Mutating a minibinder against a bacterial EndoU nuclease domain-containing protein

The starting design was a 70-residue minibinder directed at an EndoU nuclease domain-containing protein from Bacillota.

Target sequence: MEKKILEGQRKSPTKNEVIGGHSSSINNNNSNFSVEELSINPDSTKNVKFIKDLQDGNISKIKKSTVFPDSWNDSKIIDSIKNVGESPAISVRQRDGATWHRQIIDGVEIDVIKIGDNVISGYPTGKVNAPKPSGF

Starting binder sequence: KIIKLLLLIVRMFMKRNPDAKYMTTKEIDDVLKGKTHDSLKNEGLNTDDAYVNELTDIAYGFAQEAIRQQ

Modelled complex:
């Protein structure tokens, strides 16, 4: 969970597609990533494209992502996501019962998706009152 | 768009190969060609050998400039 949210991970073992990847450490000072910064949002989150080194020596497909502000370290990111996930669910996705949670933490709007008590996704929207996630 | 992809590849190459200034032309070309081909395939783009070679030559130019700046 934390690795997927922070660094991203392979969607499936046989594909080079990456899911997740929202840490501020996804930048060109990190040897595991090559990054093109597209824009900086008003909340200091960044819209990027990146490729990631995969553990088998392959490089990933390009991933578009919104990453947390540079001032947020991984501990703050994870603690904020857990905090948002403790708030009341806004909505429930019918197909799998996932719950959607949203809060603003230190100016950053954060979405959290849970199945039961397990956080399966956490990311900054890069907006204010972003559209609801698909299926909610 | 394709130039941005090549820059992503070259940046990754430089990180993977901090001693690139000691690599031969052939060594650099082989690595860049492989990464260029794989990235084009990842993106569903043309992987014809002539096209891959053309893009690899462009990527090589970017890599040499980056090496020169070290």

All structures here were computed, and every statement about binding is a prediction from a modeled interface, not a measurement.

The binder rested two helices against the target's strands and loops. On helix 1, L5, L8 and M12 covered a patch that included target F33, V35, I51 and I62. Around them, binder K4 and R16 formed salt bridges with target E36 and D53, while binder R11 and K15 hydrogen-bonded to the target backbone. On helix 2, K35, N42 and E43 followed the target loop from G57 to I62. Each candidate was compared with the reference, the best design up to that point.

1. The first candidate changed E to Y at position 43, where glutamate lay against target I62 and hydrogen-bonded to its backbone. Applied to the reference, the mutation was predicted to disfavor binding strongly. No reliable pose emerged; the aromatic ring may have been unable to reproduce glutamate's fit against the backbone.

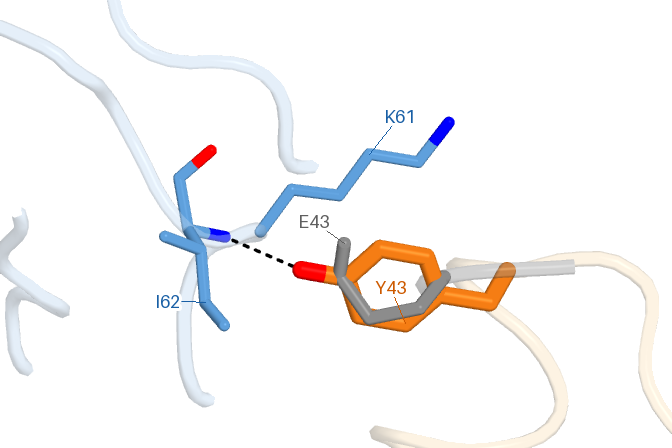
E to Y at position 43 near target K61 and I62, with the old side chain gray, the new one orange and target residues blue. Each close-up shows one of several predicted models, with close polar atoms joined by dashes; the discussion ignores those that don't recur across predictions.

2. This candidate combined K to S at position 15 with K to H at position 35. Binder K15 had hydrogen-bonded to the backbone of target N28, N30 and F33, and binder K35 to that of target G57. In the model, the variant seemed to bind far less strongly than the reference. Its placement was uncertain. Serine probably lacked lysine's reach, but either mutation could have been responsible.

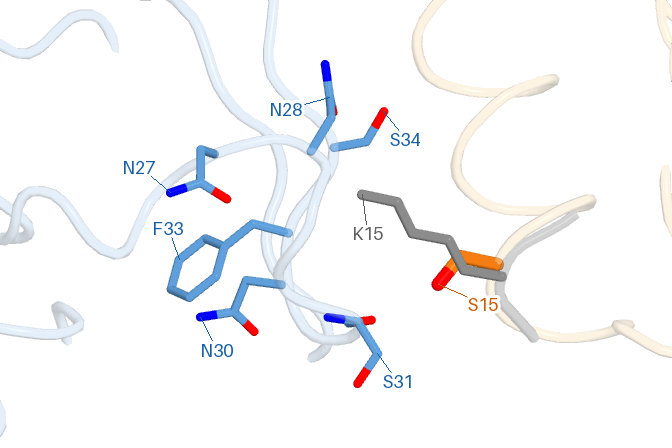
K to S at position 15, overlaid on the earlier pose, near target N28, N30 and F33.

3. Next came K to T at position 15 with N to Q at position 42. The lysine had engaged the target's N28 loop, and the asparagine had hydrogen-bonded to target N16 and the backbone of I59 and S60. Predicted binding went sharply down against the reference. The complex could not be modeled confidently, and the two effects could not be separated.

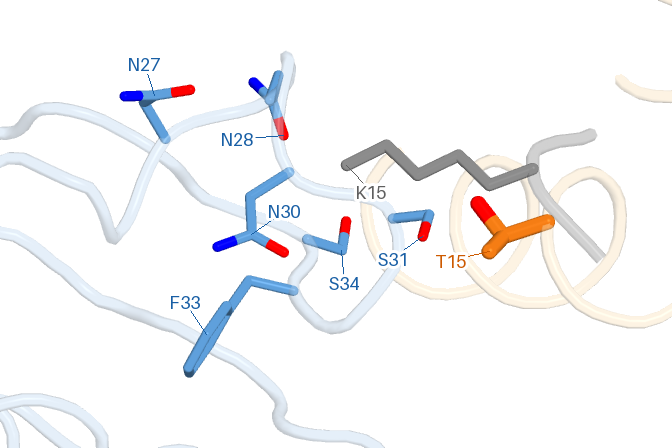
K to T at position 15 near target N28, N30 and F33.

4. The mutation D to N at position 38 replaced a helix 2 residue with no lasting target contact. With it, the modeled binder appeared to bind about as tightly. The asparagine met target I59 and hydrogen-bonded to its backbone, but these contacts brought no clear benefit, and the mutation was set aside.

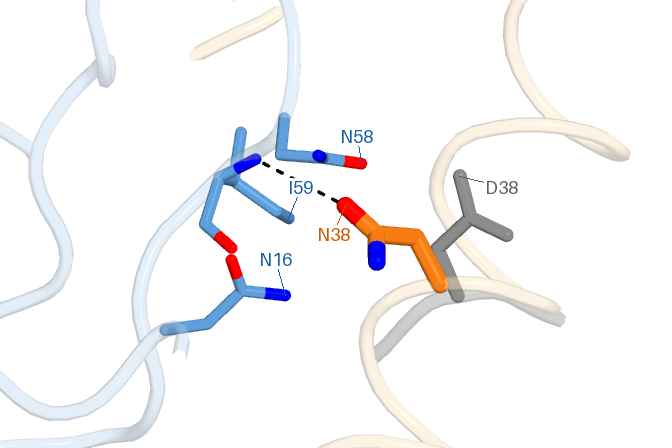
D to N at position 38 near target N16, N58 and I59.

5. The mutation K to D at position 1 reversed the charge of a terminal side chain that had no consistent target contact. The variant was predicted to perform better than the reference, and replaced it. Aspartate made no consistent contact either, so contacts did not explain the gain. A negative charge may have suited the start of helix 1.

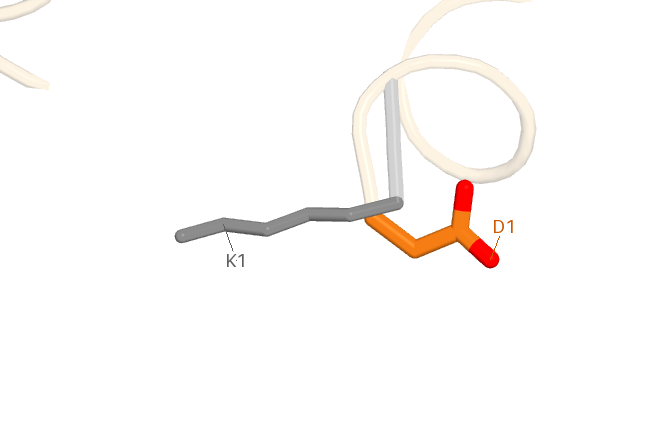
K to D at position 1, with no target residue close enough to draw.

6. The mutation N to F at position 42 removed the amide that bonded to target N16, I59 and S60. In this binder, it greatly reduced predicted binding. No dependable pose was found. Phenylalanine's side chain cannot make those hydrogen bonds, a likely cause.

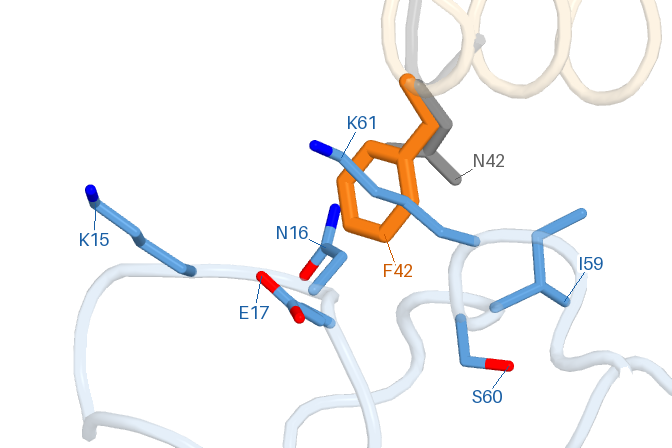
N to F at position 42, overlaid on the earlier pose, near target N16, I59, S60 and K61.

7. The mutation D to N at position 38 returned, with the aspartate still lacking a stable target partner. Applied to the new reference, it was computed to be binding-neutral and was not kept. Asparagine hydrogen-bonded to target N58 and the I59 backbone, perhaps only repaying the cost of displacing water.

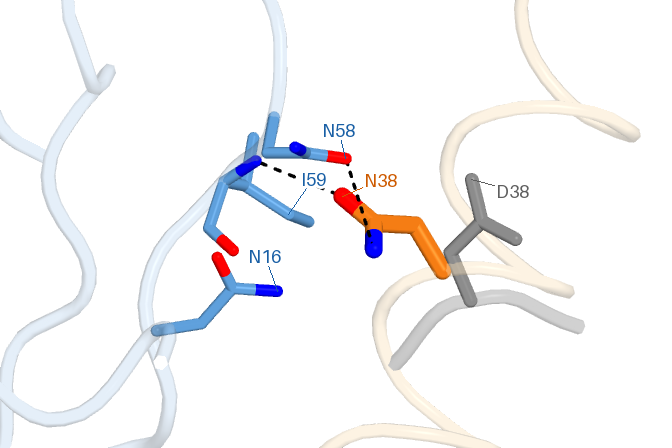
D to N at position 38 beside target N16, N58 and I59.

8. The mutation N to W at position 42 put an indole where the amide had linked target N16, I59 and S60. The modeled variant seemed to bind much less strongly than the reference. It had no well-defined placement, plausibly because the large ring could not match asparagine's bonding geometry.

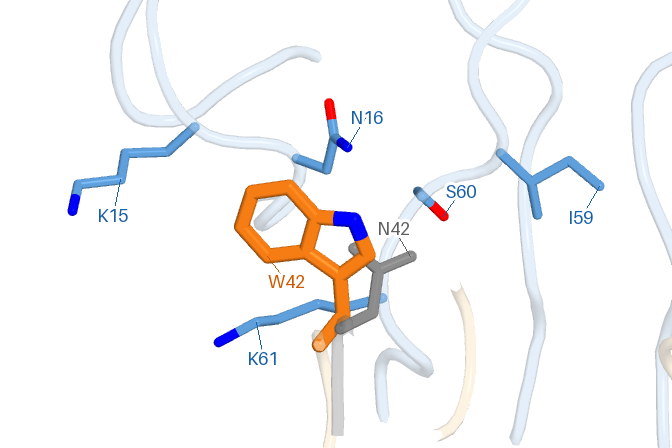
N to W at position 42 near target N16, I59, S60 and K61.

9. This candidate paired L to N at position 7, which had grazed target S34, with N to Q at position 42, the partner of target N16, I59 and S60. Predicted binding fell steeply against the reference. Binder N7 still grazed S34, while the glutamine kept target N16 and K61 but lost the backbone bonds. Its extra methylene may have misplaced the amide, although position 7 could also have contributed.

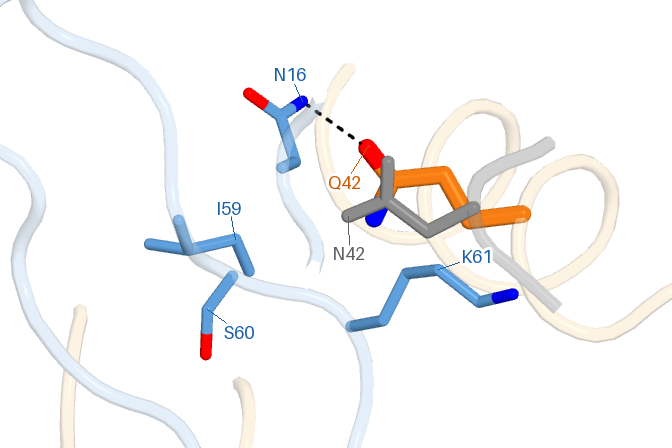
N to Q at position 42 near target N16, I59, S60 and K61.

10. The mutation L to I at position 5 altered a side chain resting on target I62. With it, the binder appeared in the model to bind about as tightly, and the reference stood. Isoleucine also rested on I62, suggesting that either hydrophobic shape served.

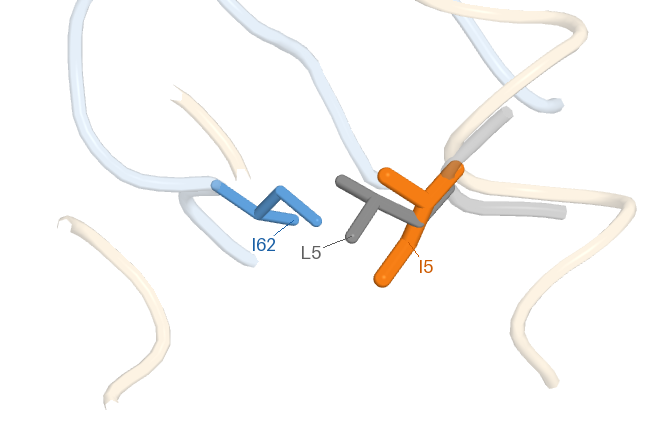
L to I at position 5 beside target I62.

11. The mutation N to T at position 42 exchanged the amide serving target N16, I59 and S60 for a hydroxyl. The variant was predicted to perform far worse than the reference. It could not be placed reliably. Polarity alone was apparently insufficient in this shorter, branched side chain.

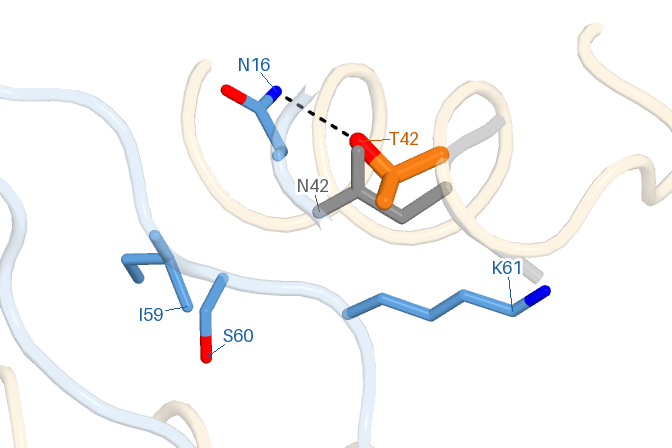
N to T at position 42 near target N16, I59, S60 and K61.

12. The mutation L to W at position 8 enlarged a residue nestled among target S34, V35, I51 and I62. In this binder, it severely reduced computed binding. No trustworthy pose resulted, probably because tryptophan was too large for the space leucine had filled.

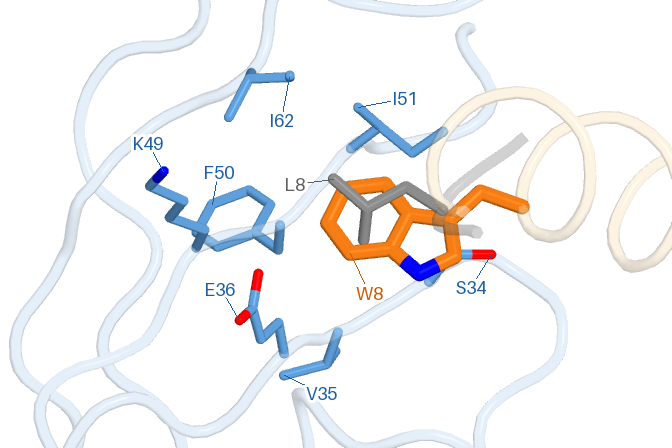
L to W at position 8 among target S34, V35, I51 and I62.

13. The mutation E to Y at position 43 was repeated, again replacing the glutamate bonded to the target I62 backbone. Applied to the current reference, it was predicted to disfavor binding heavily. The pose was again unresolved, consistent with a need for glutamate's backbone bond or slimmer shape.

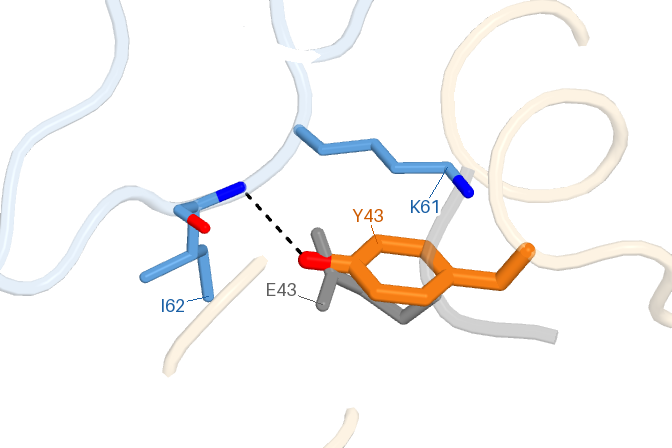
E to Y at position 43 beside target K61 and I62.

14. The mutation K to M at position 35 removed a charge from a residue that, in this reference, only brushed target I59. The modeled variant seemed to bind far more strongly and became the reference. Methionine likewise only brushed I59. Elsewhere, binder K15 shifted its packing from target N28 to F33, and binder R16 lost packing against target D53 but gained a bond to the N58 backbone. Local contacts did not explain the gain; these shifts or the lost charge may have mattered.

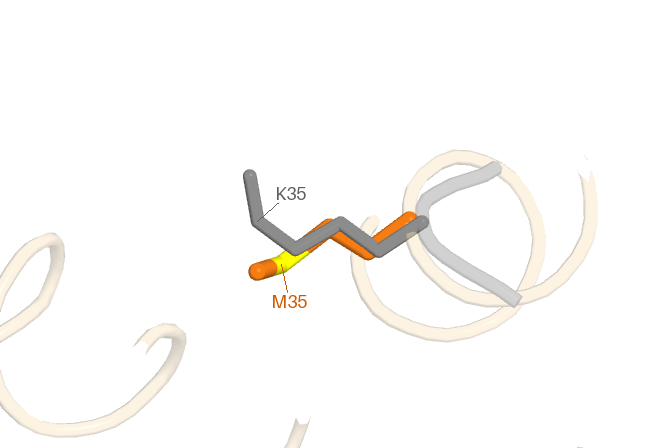
K to M at position 35, with no target residue near enough to show.

15. The mutation N to W at position 42 was made in the new reference, where asparagine still bonded to target N16, I59 and S60. Predicted binding was far down. Tryptophan lay against target N16 and K61 and bonded to the I59 backbone, but the hydrogen bonds to N16 and S60 were gone. Packing apparently could not replace them.

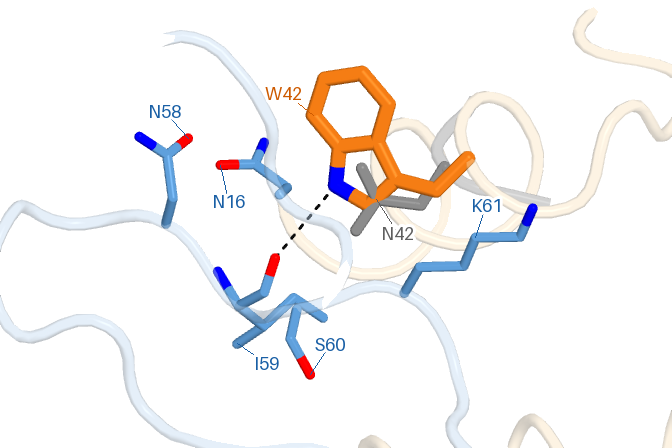
N to W at position 42 beside target N16, I59, S60 and K61.

16. This candidate joined M to Y at position 12 with N to H at position 42. Methionine had touched target F33, S34, I51, K52 and D53, and asparagine had bridged target N16 and the I59 loop. With both mutations, the modeled binder appeared to bind much less tightly. No clear pose emerged, and the loss could not be assigned to either one.

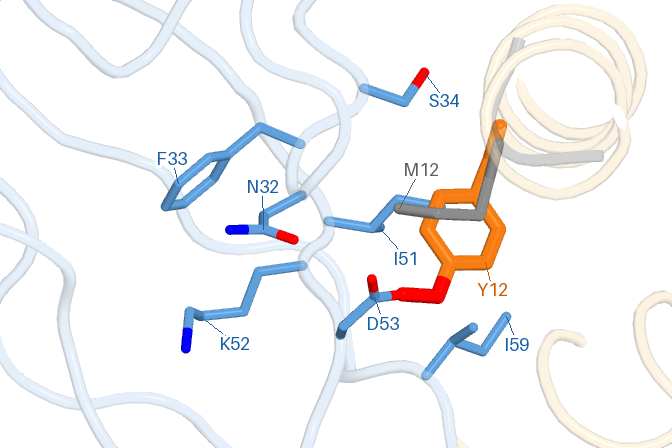
M to Y at position 12 near target F33, S34, I51, K52 and D53.

17. The mutation M to Y at position 12 was then made alone, replacing the methionine between target F33, S34 and I51 through D53. The variant was predicted to perform far worse than the reference. Tyrosine touched target I51 and I59 and hydrogen-bonded to D53, but left F33, S34 and K52. The rigid ring probably followed this surface less well than flexible methionine.

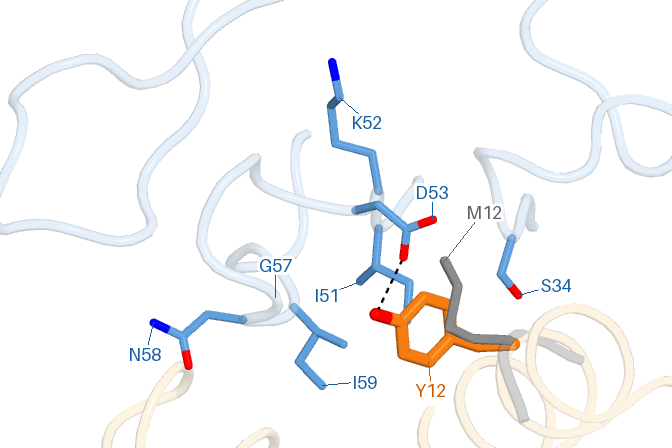
M to Y at position 12 near target I51, D53 and I59.

18. This candidate combined D to N at position 38, which had no persistent contact, with S to G at position 39, which skimmed target I59. In this binder, the pair boosted predicted binding, and both were carried forward. Asparagine bonded to target N58 and the I59 backbone, glycine still skimmed I59, and binder N42 gained packing against target N16. Since the position 38 mutation had been neutral in earlier references, glycine may have eased the fit, but it was never tested alone.

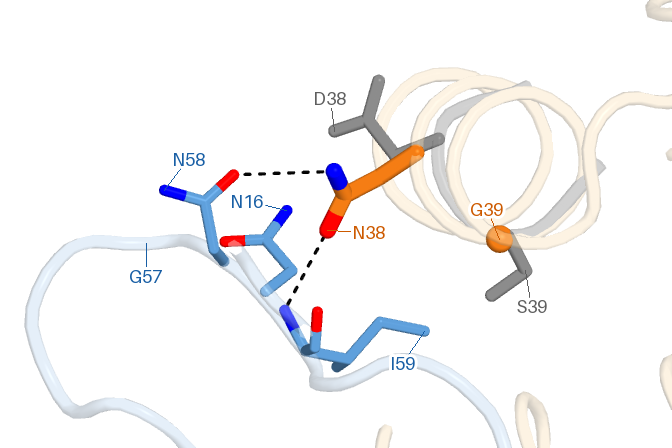
D to N at position 38 and S to G at position 39 near target N16, G57, N58 and I59.

19. This candidate paired N to V at position 38 with E to K at position 43. Asparagine had bonded to target N58 and I59, and glutamate to the target I62 backbone. Applied to the reference, the pair was predicted to disfavor binding strongly. Valine only rested on I59, lysine found no stable partner, and binder L5 lost contact with I62. The missing hydrogen bonds were a plausible cause, though neither mutation was isolated.

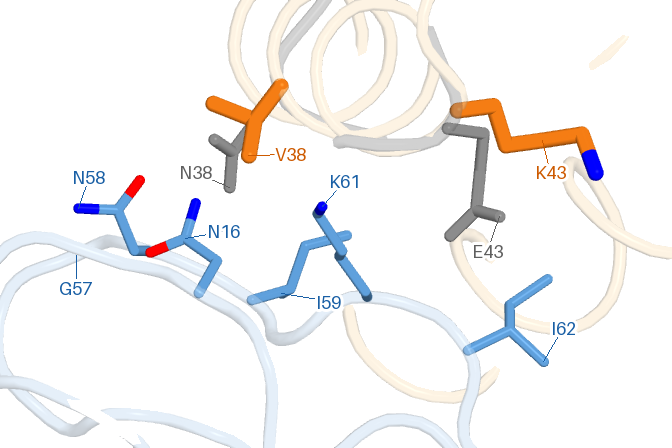
N to V at position 38 and E to K at position 43 near target N58, I59, K61 and I62.

The best design was candidate 18, predicted to bind far better than the start, with a confidently modeled interface. It carried K to D at position 1, K to M at position 35, D to N at position 38 and S to G at position 39.

Final binder sequence: DIIKLLLLIVRMFMKRNPDAKYMTTKEIDDVLKGMTHNGLKNEGLNTDDAYVNELTDIAYGFAQEAIRQQ

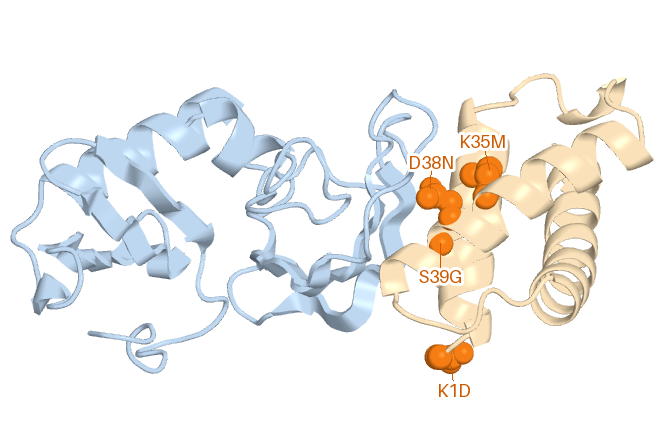
The final complex, with the target pale blue, the binder pale orange and side chains that differ from the start as orange spheres.

Against this target, the predictions favored aliphatic side chains over the strands and neighboring I62: leucine at binder position 8, methionine at 12, and leucine or isoleucine at 5. Binder K4, R11, K15 and R16 surrounded that patch with salt bridges and backbone hydrogen bonds, although none was varied alone. Along the target loop from N58 to I62, the predictions favored closely fitted polar groups, above all asparagine at binder position 42, together with glutamate at 43. At the margins they preferred aspartate at 1, methionine at 35, and asparagine at 38 paired with glycine at 39. They argued against aromatic rings at 8, 12, 42 and 43, and against every candidate that replaced binder N42, even with another polar residue.